Binder notes: cytochrome b-c1 complex subunit 7

The site on this target sets a mixed chemical problem. It is a largely helical surface where greasy leucines and aromatic rings lie among lysines, arginines and histidines. A binder has to cover the nonpolar patches and also answer the positive charge, often with neighbouring side chains on the same helix. The target is cytochrome b-c1 complex subunit 7 from Mesangiospermae, a component of complex III in the mitochondrial respiratory chain. The binder is a 66-residue helical minibinder.

All structures and binding outcomes below are computed predictions; nothing here has been measured.

Target sequence: MAIMDSILKFMVDPKKNWFAAQHMKTLSKRLRKYGLRYDDLYDPYYDLDIKEALARLPREVVDARIQRLKRAHDLSMKHEYLSSDMQAMQTPFRYYLQDMLALVKRERAEREALGALPLYQRTIP
Starting binder: SLFDKLLLEFADDMFEVAVEFGDSEEDVYIVFAFYMISAGLNERLREAIRERYEKYKEEFRRKRRQ

Backbone model:
């Protein structure tokens, strides 16, 4: 709880409003360098709800995500970035996964609230 | 993984902001706290973030001694 208290105190301090703005600026800058979108950072390896949400999205959206990740991985391996012109064309905050992920999580919560009985088969790792 | 590398790159970017524009060491600590929460239970990421915290904390102190 001490860490959360420190973050909360930081968030309400009017002299620290620059931190949130710098965070978004830094996030945008780094995402543009690799040609990534914010939603590309949701890792299905660590969260089955993300895996489920991705499985529900249109194929073309998922394919585009895969191509952005392949390009970013290649750039990272080579210690390179997109050209300045390419960085300017990026749309890092064009979200595509968050609504579906919220729906998947809501459905899970409803299932657990309505049927908290032991299951003989698992649906998660 | 790529995601782990990106998280650490974001952490470096934000630590640099805290060193450059922070009012006190508390600003460096807040970046550390934020990324420790983001790392969750991933021990490798947590260790990497701790190493960065010590580095940037010392860098902050060094800049203020001038």
């Amino acid at each position: 709880m001490a860490i959360m208290d420190s973050i909360l105190k930081f968030m309400v301090d009017p002299k620290k409003n620059w931190f949130a703005a710098q965070h978004m600026k830094t996030l945008s800058k780094r995402l543009r360098k690799y040609g990534l979108r914010y939603d590309d950072l949701y890792d299905p390896y660590y969260d089955l709800d993300i895996k489920e949400a991705l499985a529900r999205l249109p194929r073309e959206v998922v394919d585009a995500r895969i191509q952005r990740l392949k390009r970013a991985h290649d750039l990272s391996m080579k210690h390179e970035y997109l050209s300045s012109d390419m960085q300017a064309m990026q749309t890092p905050f064009r979200y595509y996964l968050q609504d579906m992920l919220a729906l998947v999580k809501r459905e899970r919560a409803e299932r657990e609230a309505l049927g908290a009985l032991p299951l003989y088969q698992r649906t998660i790792p | 993984s790529l995601f782990d590398k990106l998280l650490l790159e974001f952490a470096d970017d934000m630590f640099e902001v805290a060193v450059e524009f922070g009012d006190s060491e508390e600003d460096v600590y807040i970046v550390f706290a934020f990324y420790m929460i983001s790392a969750g239970l991933n021990e490798r990421l947590r260790e990497a973030i701790r190493e960065r915290y010590e580095k940037y904390k010392e860098e902050f102190r060094r800049k203020r001694r001038q």

In the starting model, binder helix 1 supplies most of the interface. Its Leu2, Phe3, Leu6 and Phe10 meet nonpolar parts of the target, while Glu9 and Asp13 form salt bridges with target Arg30. Binder helix 2 lies near the target's first residues and Phe19. Each trial below is compared with the reference, meaning the best design so far.

Trial 1 combines F21E and F34Y. Binder Phe21, at the end of helix 1, packs against target Trp18; binder Phe34, on helix 2, packs against target His23. The pair is computed to be highly favorable, and the double variant becomes the reference. Glu21 has only slight contact with target Gln22. Tyr34 keeps His23, adds Ser6, Ile7 and Phe19, and its side chain hydrogen bonds to the backbone of target Ile3. The pose shifts too, and binder Lys5 gains hydrogen bonds to target Ser76. Tyrosine's hydroxyl probably helps, since phenylalanine cannot make that bond, but the two substitutions are not separated here.

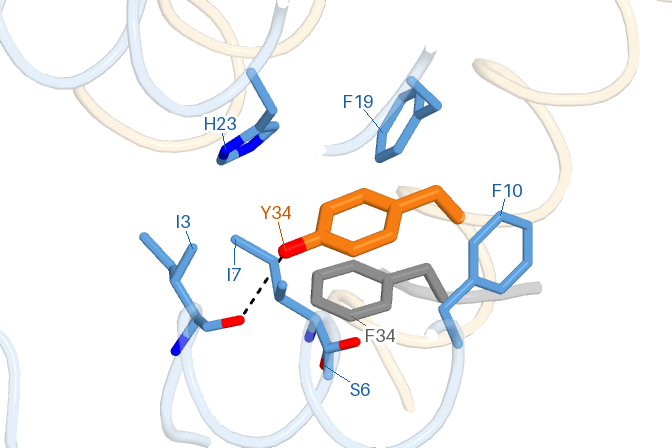
F34Y on the binder, with the old side chain in gray, the new one in orange, and target residues Ile3, Ser6, Ile7, Phe10, Phe19 and His23 in blue. Each close-up shows one of several predicted models, with close polar atoms joined by dashes; the text counts only contacts that most of the models share.

Trial 2 combines F3L and E26K. Binder Phe3, near the start of helix 1, packs against target Leu41, Asp43 and Leu69. Binder Glu26, at the start of helix 2, has no steady target contact. Predicted binding is weaker, so the reference stays. Leu3 keeps only Leu41, and Lys26 finds no steady partner. The smaller side chain may cover less of the nonpolar patch, though the pose also shifts and the share of each substitution is unknown.

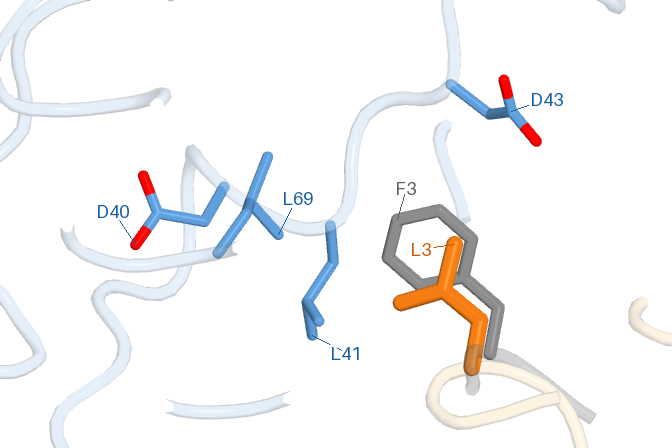
F3L on the binder, with target residues Asp40, Leu41, Asp43 and Leu69.

Trial 3 is L45Q, on binder helix 3, where Leu45 touches nothing steady on the target. The substitution is computed to be unfavorable and is not carried forward. Gln45 makes no target contact either. Elsewhere, binder Asp13 gains a salt bridge with target Lys29 and Tyr34 a hydrogen bond to His23, while Lys5 loses its bond to the Ser76 side chain and Tyr35 its bond to His23. These mixed changes do not explain the result.

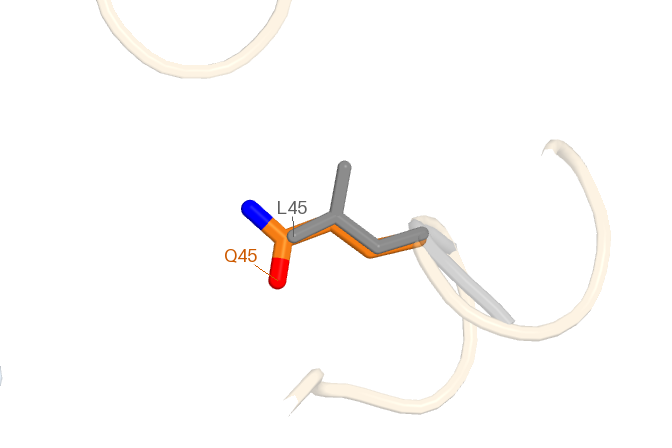
L45Q, with the old binder laid onto the new pose and no target residue close enough to be drawn.

Trial 4 is L2I. Binder Leu2, at the start of helix 1, packs against target Ala72 and His73. Predicted binding is weaker with isoleucine, and the reference is unchanged. Ile2 contacts target Tyr34 and Ser76 instead. The two side chains are equally greasy, so the difference in shape is the likelier cause, perhaps because the branched one gives up the Ala72 and His73 contacts.

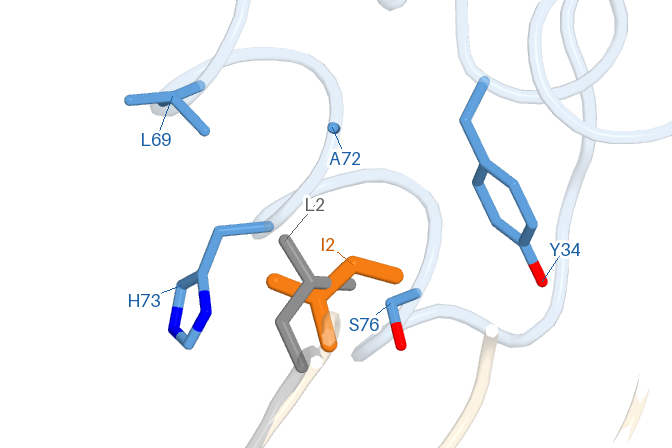
L2I on the binder, with target residues Tyr34, Leu69, Ala72, His73 and Ser76.

Trial 5 is L6I, one turn further along helix 1, where binder Leu6 packs against target Tyr34. This is computed to be strongly unfavorable, and the reference stays. Ile6 still packs against Tyr34, the pose shifts, and contacts even appear elsewhere: binder Ala18 with Trp18, and a salt bridge between binder Asp27 and target Lys16. The listed contacts therefore give no clear reason for so large a drop.

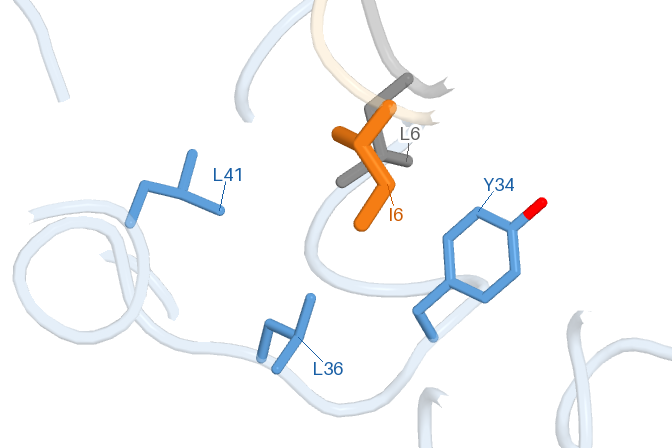
L6I on the binder, with target residues Tyr34, Leu36 and Leu41.

Trial 6 is E9K. Binder Glu9, mid-helix 1, forms a salt bridge with target Arg30, packs against it and Tyr34, and hydrogen bonds to Tyr34. Predicted binding is much weaker after the change, which is dropped. Lys9 still lies against Arg30, but now as one positive charge beside another. The pose shifts, and Lys5 loses its bonds to Ser76. Replacing attraction with repulsion is the likely reason.

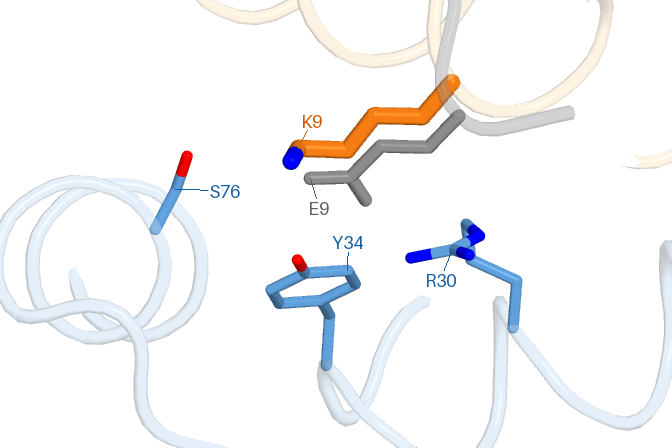
E9K on the binder, with target residues Arg30, Tyr34 and Ser76.

Trial 7 combines V17N and I30L. Binder Val17, on helix 1, packs against target Trp18 and Gln22; binder Ile30, on helix 2, packs against Phe10 and Phe19. Together they are computed to be unfavorable, and the reference holds. Asn17 hydrogen bonds to Gln22 but no longer packs against Trp18, while Leu30 leaves both phenylalanines for Lys16. Reduced nonpolar contact with the target's aromatic rings may be the cost, though the trial cannot say which substitution matters more.

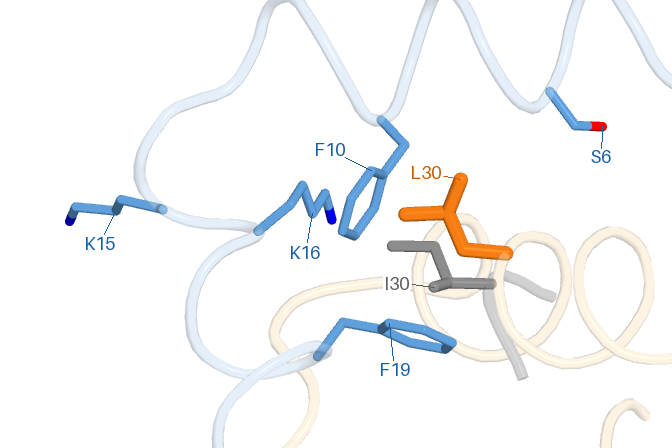
I30L on the binder, with target residues Ser6, Phe10, Lys15, Lys16 and Phe19.

Trial 8 is D27Y. Binder Asp27, near the start of helix 2, packs against target Trp18. The substitution is computed to be favorable, and it joins the reference. Tyr27 keeps Trp18 and adds Lys15, which binder Ile30 now touches as well. A likely reason is that an aromatic ring offers Trp18 more nonpolar surface than a small, charged side chain does.

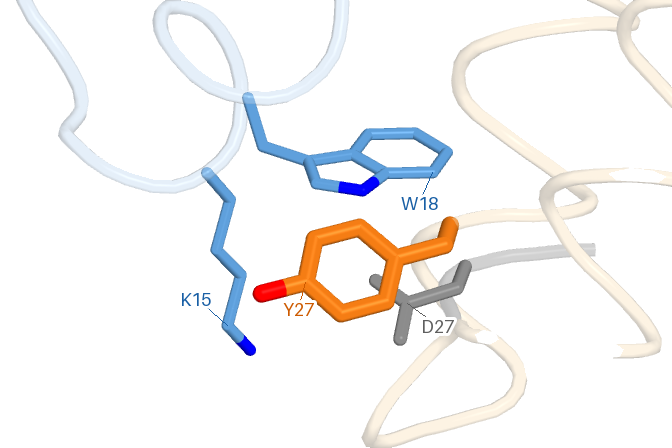
D27Y on the binder, with target residues Lys15 and Trp18.

Trial 9 is D13N. Binder Asp13, on helix 1, packs against target Thr26 and Arg30 and forms a salt bridge with Arg30. Asparagine here is computed to be strongly unfavorable, so Asp13 is kept. The model no longer settles on a trustworthy placement of the binder, so no new contacts can be read. Asparagine is close in size but carries no charge, which points to the lost salt bridge as the probable cause.

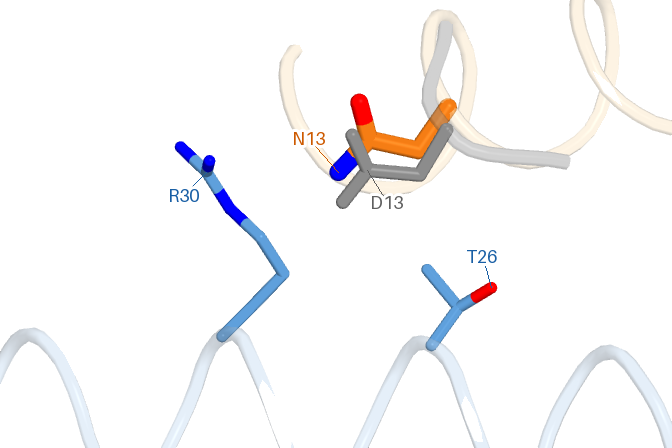
D13N on the binder, with target residues Thr26 and Arg30.

Trial 10 is F10M. Binder Phe10, mid-helix 1, packs against target Leu27, Arg30 and Leu41. Predicted binding is stronger with methionine, and this variant becomes the reference. Met10 keeps Leu27 and Arg30, gives up Leu41, and reaches His23 and Thr26. Nearby, binder Leu2 adds Tyr34 and Ser76, and Lys5 hydrogen bonds to His79 instead of the Ser76 side chain. Methionine's flexible, unbranched chain may fit this mixed surface more easily than a rigid ring.

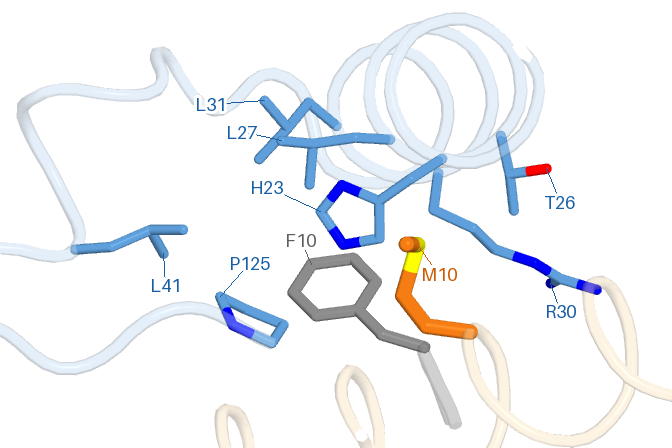
F10M on the binder, with target residues His23, Thr26, Leu27, Arg30, Leu31, Leu41 and Pro125.

Trial 11 combines F3M and E9K. Binder Phe3 packs against target Leu41 and Leu69. Glu9 has its salt bridge with Arg30 and hydrogen bonds to Tyr34 and Tyr81. The pair is computed to be strongly unfavorable, and the reference stays. Met3 keeps both leucines and adds Leu36, while Lys9 again sits beside Arg30 with the same charge. The pose shifts, and Lys5 loses its hydrogen bonds to Ser76 and His79. The charge clash, already seen alone in trial 6, probably contributes; the effect of F3M remains unknown.

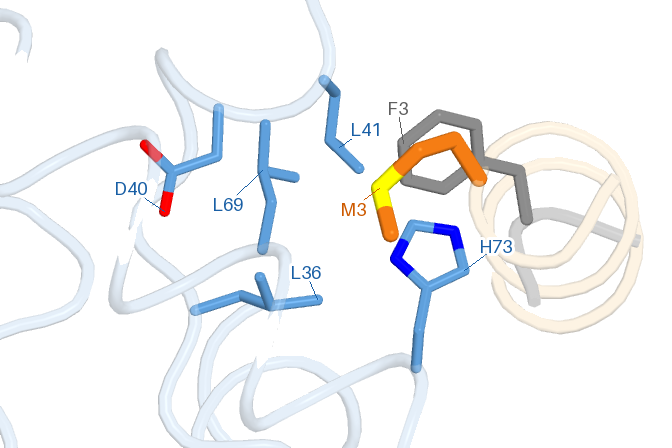
F3M on the binder, with target residues Leu36, Asp40, Leu41, Leu69 and His73.

Trial 12 is E26Q. In the current reference, binder Glu26 packs against target Lys15 and forms a salt bridge with it. The change is computed to be neutral, and the reference is kept. Gln26 replaces the salt bridge with a hydrogen bond to Lys15, while binder Glu21 loses its hydrogen bond to Trp18. The new polar contact may largely make up for the lost charge pair.

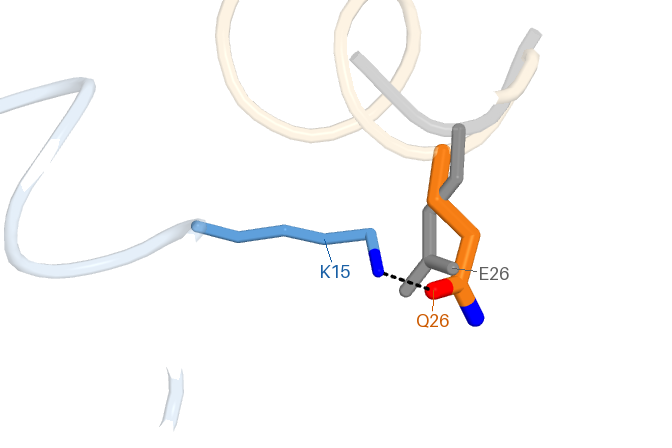
E26Q on the binder, with target residue Lys15.

Trial 13 combines L7F and M10F, both on helix 1. Binder Leu7 has no steady target contact; Met10 packs against target His23, Thr26, Leu27 and Arg30. Predicted binding is weaker, and the reference is unchanged. Phe7 still finds no steady contact. Phe10 returns to Leu41 and adds Leu31 but loses His23 and Thr26, and Leu2 loses Tyr34 and Ser76. This agrees with trial 10, where methionine is favored over phenylalanine, although L7F may also play a part.

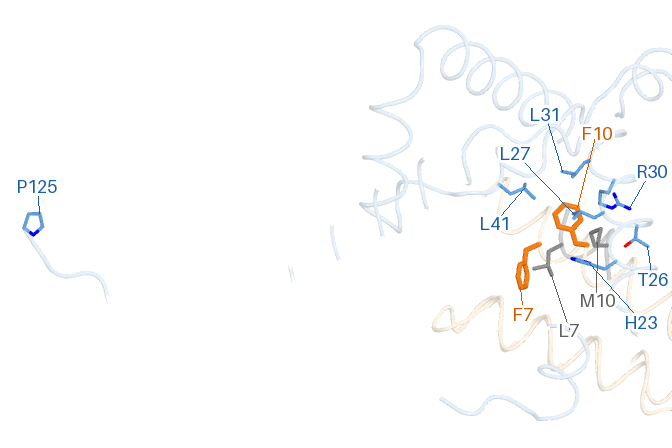
L7F and M10F on the binder, with target residues His23, Thr26, Leu27, Arg30, Leu31, Leu41 and Pro125.

Trial 14 is L6W. Binder Leu6 now packs against target Arg30, Tyr34 and Leu41. Tryptophan is computed to be strongly unfavorable, and Leu6 remains. Trp6 keeps all three contacts and adds Leu27 and Leu31, yet binder Leu2 loses Tyr34 and Ser76, and Phe3 loses Leu69. The larger side chain may be crowding its neighbours out of place.

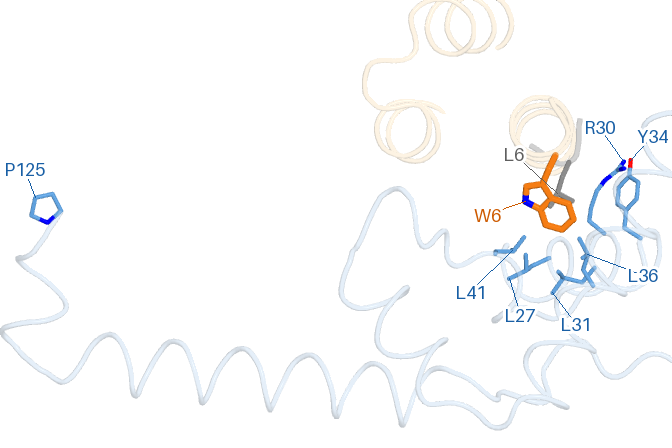
L6W on the binder, with target residues Leu27, Arg30, Leu31, Tyr34, Leu36, Leu41 and Pro125.

Trial 15 is M14F. Binder Met14, on helix 1, packs against target Phe19, Gln22, His23 and Thr26. Predicted binding is much weaker with phenylalanine, which is not kept. Phe14 holds only His23 and Thr26, the pose shifts, and contacts thin out at binder Leu2, Leu6 and Glu9. A rigid ring may adapt less well than methionine's flexible chain.

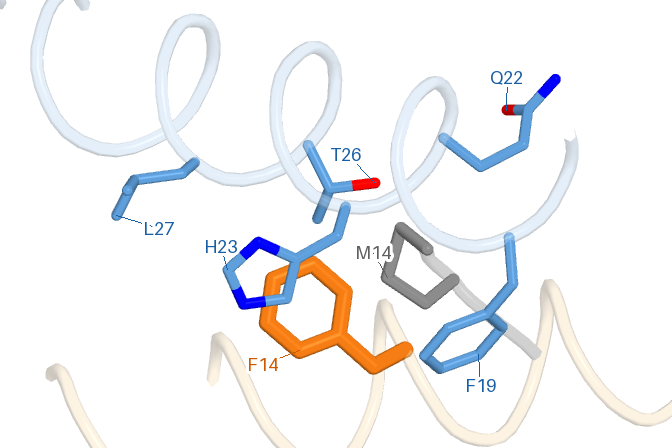
M14F on the binder, with target residues Phe19, Gln22, His23, Thr26 and Leu27.

Trial 16 combines E21L and Y34N. Binder Glu21 hydrogen bonds to target Trp18; Tyr34 packs against Phe19 and His23 and hydrogen bonds to His23. The pair is computed to be unfavorable, and the reference stands. Leu21 packs against Trp18, but Asn34 touches only Phe10, and Glu26 loses its contacts with Lys15. Losing the tyrosine ring and its hydrogen bond is a plausible cause, though E21L cannot be ruled out.

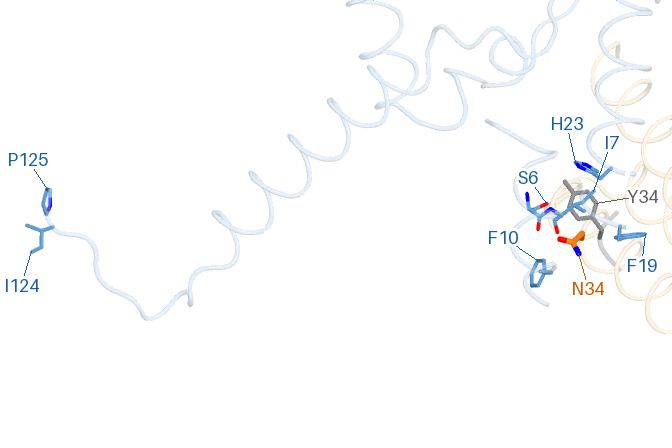
Y34N on the binder, with target residues Ser6, Ile7, Phe10, Phe19, His23, Ile124 and Pro125.

The best design overall is the variant from trial 10. It carries F21E, F34Y, D27Y and F10M, and its predicted binding is much stronger than that of the starting design.

Final binder: SLFDKLLLEMADDMFEVAVEEGDSEEYVYIVFAYYMISAGLNERLREAIRERYEKYKEEFRRKRRQ

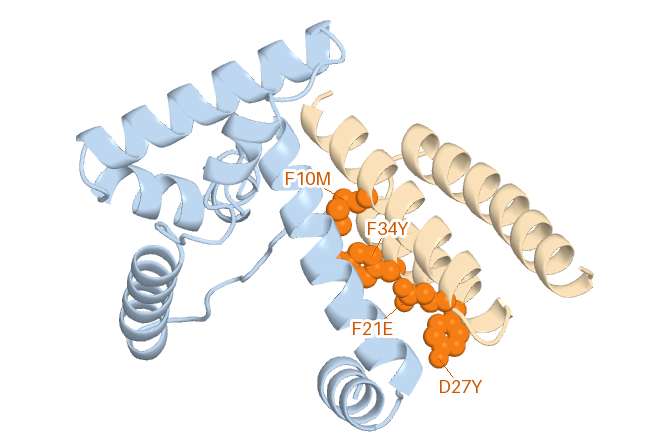
The whole final complex, with the target in pale blue, the binder in pale orange, and the side chains that differ from the start as orange spheres.

What this target wants, as far as the predictions go, is a first helix that alternates greasy and acidic side chains. The acids matter greatly. The predictions favor Glu9 and Asp13 facing target Arg30, with Asp13 also near Lys29; a positive charge at 9 or a neutral asparagine at 13 is strongly disfavored. Position 26 is more tolerant, since glutamate and glutamine score alike opposite Lys15.

The greasy positions are particular about shape. Leucine is favored at 2 over isoleucine, and at 6 over both isoleucine and tryptophan, so neither a branched side chain nor a bulkier one is a safe swap. Methionine is favored over phenylalanine at 10 and 14, where the target offers His23 and Thr26. Phenylalanine at 3 covers Leu41 and Leu69, but its replacements were tried only alongside other changes, so its importance is likely rather than shown.

On helix 2, the predictions favor an aromatic residue at 27 against Trp18 and Lys15. Tyrosine at 34, near Phe19 and His23, also looks favorable, but it was always changed together with position 21, so the credit stays shared. Val17 and Ile30 are best left alone for now, having been tested only as a pair. More contacts do not guarantee stronger predicted binding, as L6W shows, and a residue far from the target, such as Leu45, can still matter.